A single aromatic side chain, a tyrosine, stands out in the patch where this small binder sits on its target, a bacterial nucleotidyl transferase domain-containing protein. Around it are greasy side chains, a proline-rich loop and, at one edge, a helix end running into a polar loop. All the structures and all the gains and losses below come from a prediction model; nothing was measured in the lab.

Target sequence: MVDKPINDITTLILCGGRGRRLRPLTDIVPKPLIPLHGKPLIHHSLESYIVKGFRKFIICVGYKGQMIKDYIANQNFEAQIEFSDSGEDASMLERIYYAIDSIPQRTIISYGDTLINLDVDDMIRSHIQSGKKITITTAEVRSPFGLVKYDSNGNIYDFEEKPLQSYYVGHMIVERYVLDHMDKNLLSLPDGNGLVNLFKNCIQDHQLGTYAYNGPQITFNTQQELNQAEDDLVAFFTQQEDSI

Starting binder, 76 residues: MPVSLDSLTLMVFPERDEDGRPKVAIVGPRSAVKVPATPVDDNRATAEFEYDGHRYRLHIRRDGDRNTATLERLDD

The tyrosine is the target's Y71. In the starting design, the binder's F13, on strand 2, packs against it and against the target's V29, L33, P40 and M67. M11, on the same strand, covers the loop from P35 to P40. V27 on strand 3 rests on V29 and P35, while A32 and K34 on strand 4 touch I28, with K34 uncomfortably close to the target's K64, another positive charge. At the far edge, strand 8 of the binder supplies polar contacts: R66 hydrogen-bonds to the backbone of the target's N74 and to N76, and the backbone of N67 also bonds to N74. Each mutant below is compared with the running best, which changes only when a mutant beats it.

The first mutant is V27R + R30F + R66D. It ranks far worse, and the running best stays put. V27 had a greasy contact with the target's V29 and P35, R66 had its polar contacts at N74 and N76, and R30, in a loop, touched nothing steadily. The model finds no settled placement for the mutant, so its new contacts can't be read. A likely factor is charge: one edit puts a positive charge in a greasy spot and another turns a positive side chain negative, though the three edits can't be separated.

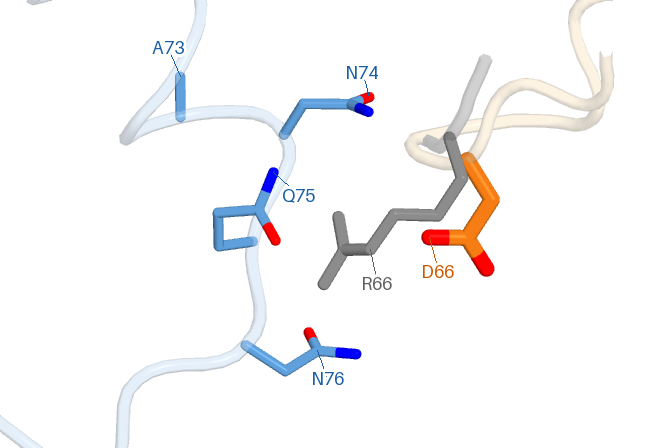
The binder edit R66D near the target's N74, Q75 and N76, with the old side chain in gray, the new one in orange and the target in blue, modelled onto the earlier pose. Here and below, any dashes link polar atoms that lie close in one sampled model; the text goes by what most predictions agree on, which may be fewer bonds.

Next comes V27I, alone. This is a large predicted loss, so V27 stays. Isoleucine is just as greasy as valine and only slightly larger, yet the model loses its confident placement of the binder. The old contacts with the target's V29 and P35 don't explain so strong a response; tight space is one possibility.

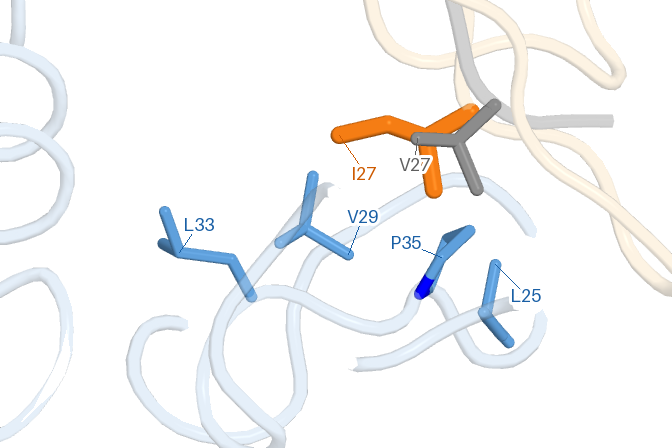
The binder edit V27I beside the target's V29 and P35.

The third mutant is F13V + V27I + K34T. It comes out far behind in the prediction and is dropped. F13 is the side chain on the target's Y71, and valine is smaller and not aromatic, so lost coverage there may contribute. But V27I is already costly by itself, and again no reliable pose emerges to show what K34T does near the target's I28 and K64.

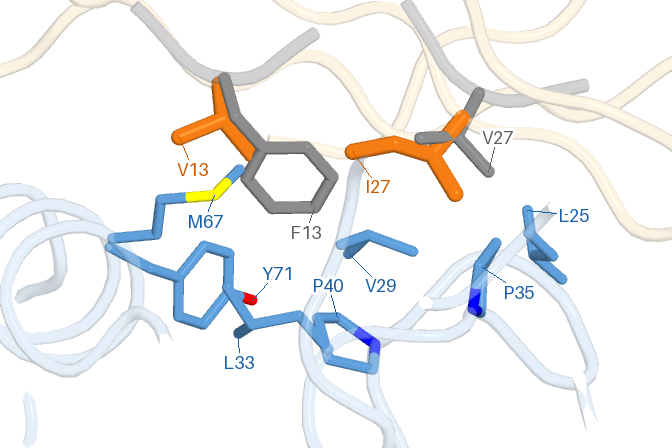
The binder edits F13V and V27I near the target's V29, L33, M67 and Y71.

V27I + R66N + N67T follows. Another large predicted loss, and the running best is unchanged. R66N swaps a long, charged side chain for a short, neutral one beside the target's N74 and N76, while N67T alters the residue whose backbone bonds to N74. Since V27I is present once more, the result says little about the strand 8 edits, and the placement is too uncertain to read.

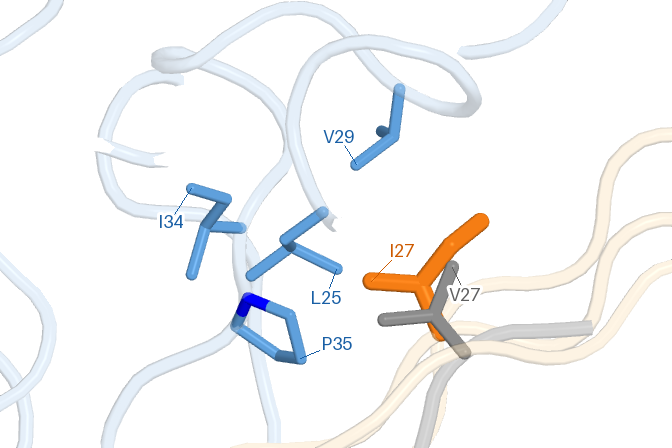
The binder edit V27I near the target's V29, I34 and P35.

Now E15D + R66K + N67H. This mutant brings a predicted gain and becomes the running best, so all three edits are carried forward. E15 had only grazed the target's M67; D15 packs on it and forms a salt bridge with K64. K66 still packs on N74 and bonds to N76, but its backbone partner moves from N74 to Q75. H67 keeps the backbone bond to N74, and M11 loses its contact with G38. The new pairing of opposite charges at K64 plausibly helps, but no single edit can claim the gain.

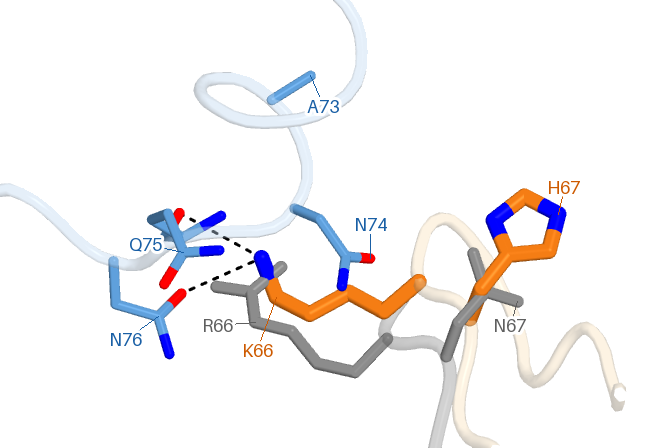
The binder edits R66K and N67H at the target's N74, Q75 and N76.

F13R + A25H + K34I is tried on that new background. It ranks far worse and is not kept. F13R would put a charge among the target's V29, L33, M67 and Y71, where an aromatic ring had been, which is a plausible reason for trouble. A25, on strand 3, had made only light contact with I28, V29 and M67, and K34 had sat near K64. The model doesn't settle on a pose, so the shares of blame stay unknown.

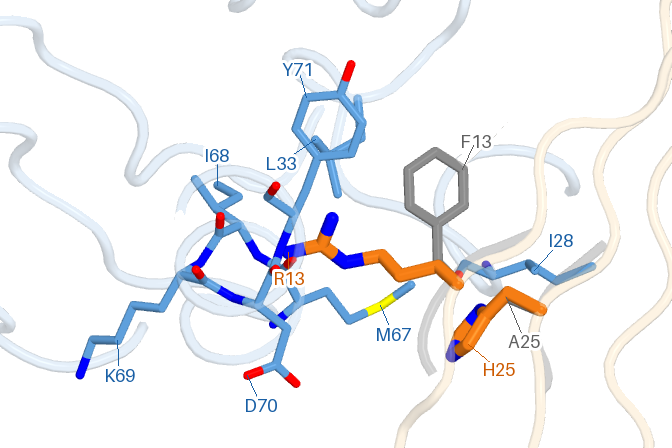
The binder edits F13R and A25H near the target's I28, L33, M67 and Y71, modelled onto the earlier pose.

Then A25M + V27A + D65N. The prediction is a large loss, and the running best holds. Methionine is much bulkier than the alanine that lightly touched the target's I28, V29 and M67, while V27A trims the side chain resting on V29 and P35. Either size change could disturb the fit. D65, in a loop, had only brushed N74. With no dependable placement, the edits can't be told apart.

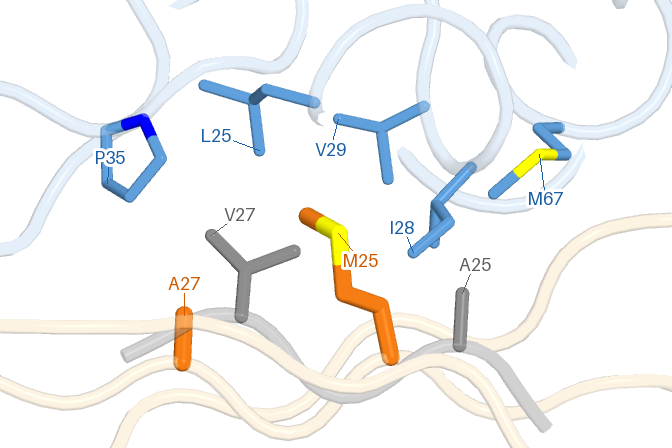
The binder edits A25M and V27A near the target's I28, V29, P35 and M67, modelled onto the earlier pose.

P14L is a lone edit on strand 2. It comes out ahead in the prediction, and L14 joins the running best. P14 had just touched the target's M67; L14 touches M67 and D70, still lightly. K66 loses its bond to N76. The small contact change doesn't fully account for the gain, though leucine's larger greasy surface beside M67 may help.

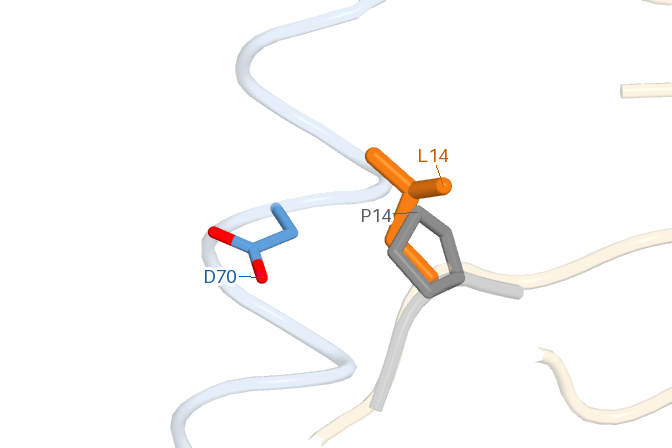
The binder edit P14L near the target's D70.

L14K + A25V + V33L goes next. It falls far behind, and L14, A25 and V33 all remain. K14 shifts its light contact from the target's M67 and D70 to D70 and A73, so a positive charge near D70 brings no visible salt bridge. V25 gains packing on M67, but D15 loses its own, and L33 no longer touches I28 steadily. Perhaps the larger side chains on strands 3 and 4 unsettle their neighbors.

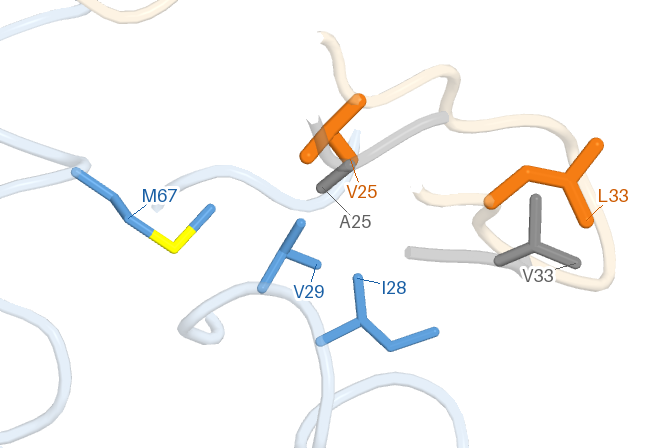
The binder edits A25V and V33L near the target's I28, V29 and M67.

The next mutant is F13Y + D15E + K34R. A large predicted loss follows, and none of it is kept. Y13 still packs on the target's V29, L33, M67 and Y71 and gains a hydrogen bond to the backbone of L33, though it gives up P40. E15 slips back to a light touch on M67, and R34 packs on I28. The weaker contact at M67 may matter, but the contacts alone don't explain a drop this big.

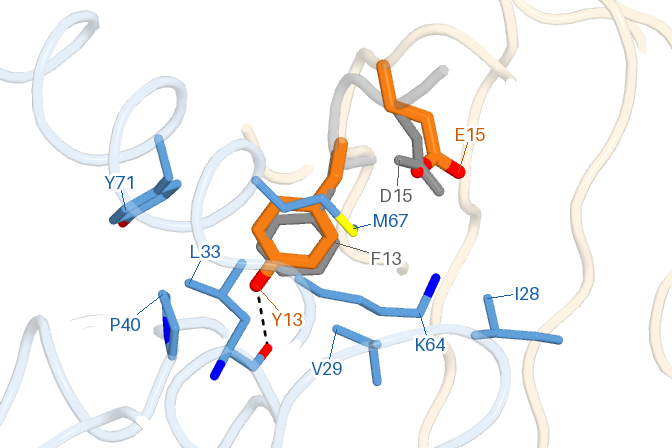
The binder edits F13Y and D15E near the target's L33, K64, M67 and Y71.

M11Y + L14M + A32L makes three changes to uncharged side chains. The mutant ranks far worse and is set aside. M11 had packed on the target's P35 and P40, L14 had lightly touched M67 and D70, and A32 had fitted against I28. A32L adds considerable bulk at that last contact, and M11Y adds a ring by the prolines, so crowding is a reasonable guess. The predicted placement is too unsure to test it.

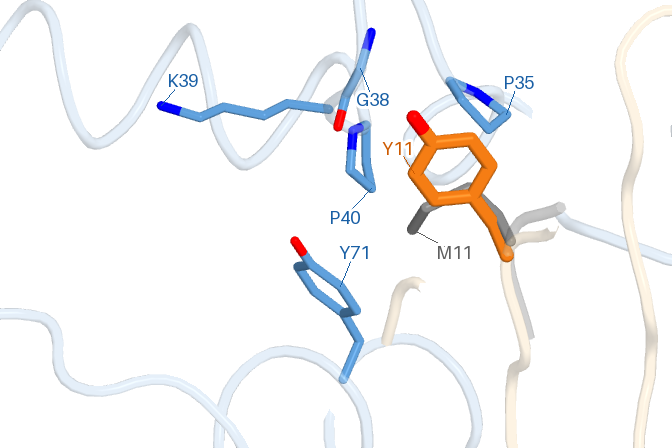
The binder edit M11Y near the target's P35, G38 and P40.

M11D + A25S + K66R is another triple. It brings a heavy predicted loss, leaving the running best as it was. M11D replaces a greasy side chain on the target's P35 and P40 with a charged one, a likely problem. K66 had been bonding to the backbone of A73 and Q75 while packing on N74. Arginine keeps the positive charge, and the starting design carried it there, so K66R need not be the culprit. No trustworthy pose settles the matter.

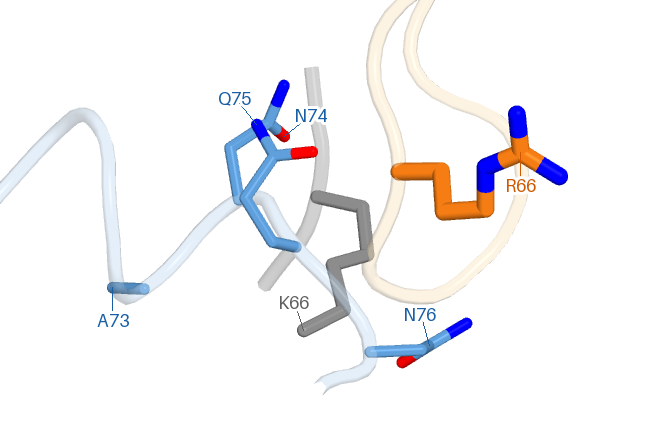
The binder edit K66R near the target's A73, N74 and Q75.

L14V + V33I + K66E is up next. It comes out far behind, and all three edits are discarded. V14 actually packs on the target's D70, and I33 keeps its light touch on I28. The clear change is at strand 8: E66 loses the bonds to the backbone of A73 and Q75 and merely grazes N74 and N76. Losing K66's positive charge and its bonds probably hurts, although the other edits may contribute.

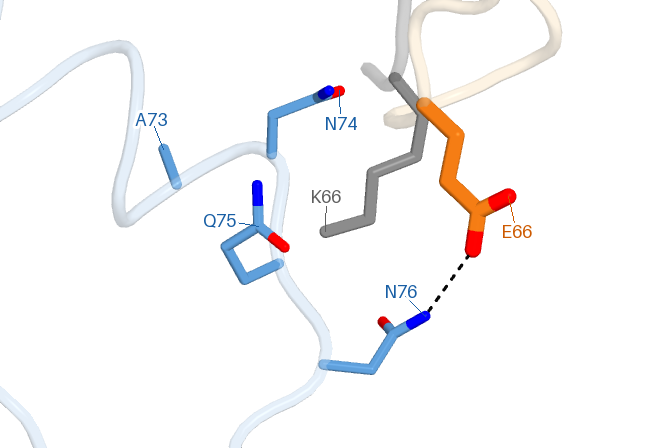
The binder edit K66E near the target's A73, N74 and Q75.

P2Q + F13Y + S31G combines edits on strand 1, strand 2 and a loop. It yields a predicted gain and becomes the running best, with all three edits carried forward. Q2 now bonds to the backbone of the target's G38, where P2 had no steady contact. Y13 keeps its packing on V29, L33, M67 and Y71, exchanging P40 for a bond to the backbone of L33. Position 31 touches nothing before or after. The added polar contacts plausibly help, but the credit is shared.

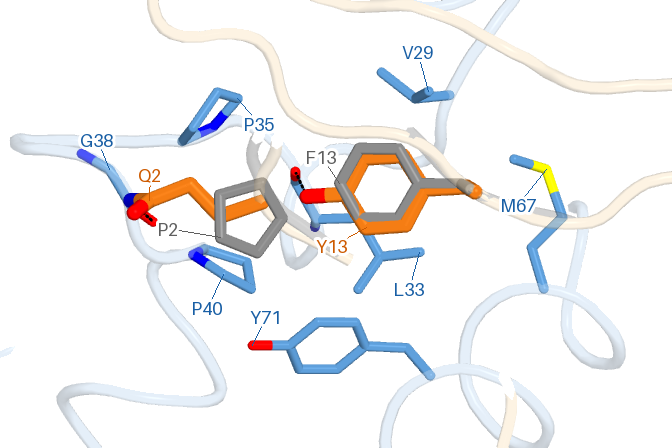
The binder edits P2Q and F13Y near the target's L33, G38, P40 and Y71.

M1V + L14A + V33H follows. The prediction is a large loss, and the running best stands. Oddly, the contacts hardly move: V1 still brushes the target's Y71 and N74, A14 still brushes M67 and D70, and H33 still brushes I28. L14A does remove greasy surface, but nothing in the contact picture explains a loss of this size.

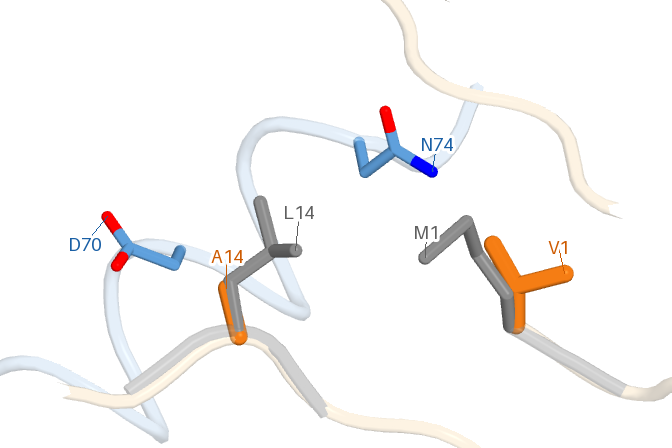
The binder edits M1V and L14A near the target's D70 and N74.

Q2K + Y13F + K66A undoes one recent edit and changes two other polar positions. It ranks far worse, so Q2, Y13 and K66 stay. K2 only grazes the target's G38, without the backbone bond. F13 regains P40 but loses M67 and the bond to L33, and A66 is left with a faint touch on N74. The shared theme is lost polar contact, which probably contributes, though no one edit is isolated.

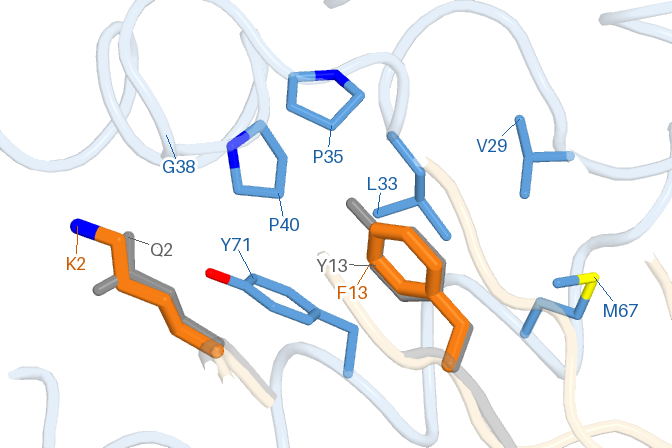
The binder edits Q2K and Y13F near the target's L33, G38, M67 and Y71.

M1L + L14Y + H67Q is the last mutant. It too is a large predicted loss and is rejected. L1 loses its light contact with the target's Y71 and N74, Y14 trades D70 for N74, and Q67 no longer makes the backbone bond to N74. Elsewhere, Q2 loses its bond to G38, and K66 loses A73 and its packing on N74. The bulkier ring at position 14 may push the edge of the interface out of place.

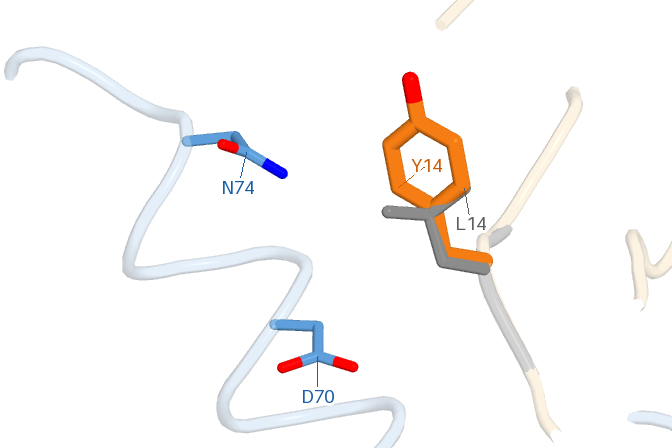
The binder edit L14Y near the target's D70 and N74.

The overall best is therefore the mutant that brought in P2Q + F13Y + S31G, on top of E15D + R66K + N67H and P14L. It ranks far better than the starting design, and its predicted interface is confident.

Final binder: MQVSLDSLTLMVYLDRDEDGRPKVAIVGPRGAVKVPATPVDDNRATAEFEYDGHRYRLHIRRDGDKHTATLERLDD

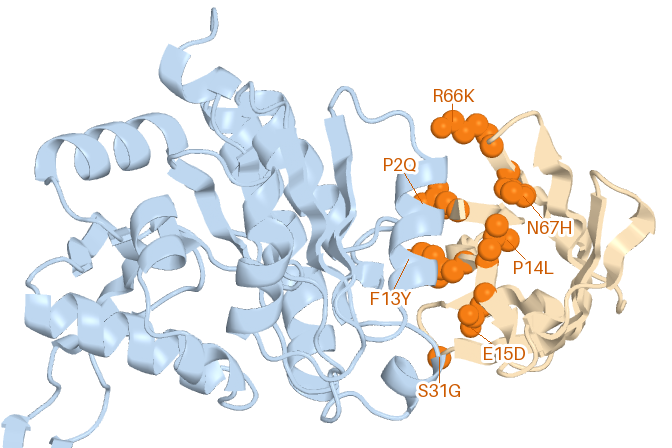
The whole final complex, with the target in pale blue, the binder in pale orange and the side chains that differ from the start as orange spheres.

What does this target want from a binder? The predictions favor an aromatic side chain at position 13, over the target's V29, L33, M67 and Y71. Both phenylalanine and tyrosine appear in good designs; tyrosine adds a bond to the backbone of L33, but its benefit depends on or is masked by the edits around it. Valine and arginine there appear only in losing combinations.

Nearby, keep V27 against V29 and P35: even isoleucine alone is predicted to be costly. M11 suits the prolines, and small A25 and A32 suit the area around I28, though their replacements were never tested alone. Leucine at 14 is the one clearly isolated gain.

At the polar edge, a long, positive side chain at 66 is the safest choice beside A73, N74 and Q75, with H67 adding a backbone bond to N74. Q2 offers a useful bond at G38. D15 packs on M67; its salt bridge with K64, seen when it first arrived, is absent from the final pose. Avoid charge in the greasy center, extra bulk on strands 3 and 4, and short or negative side chains at 66. Most of these warnings come from combined edits, so they are leanings rather than rules.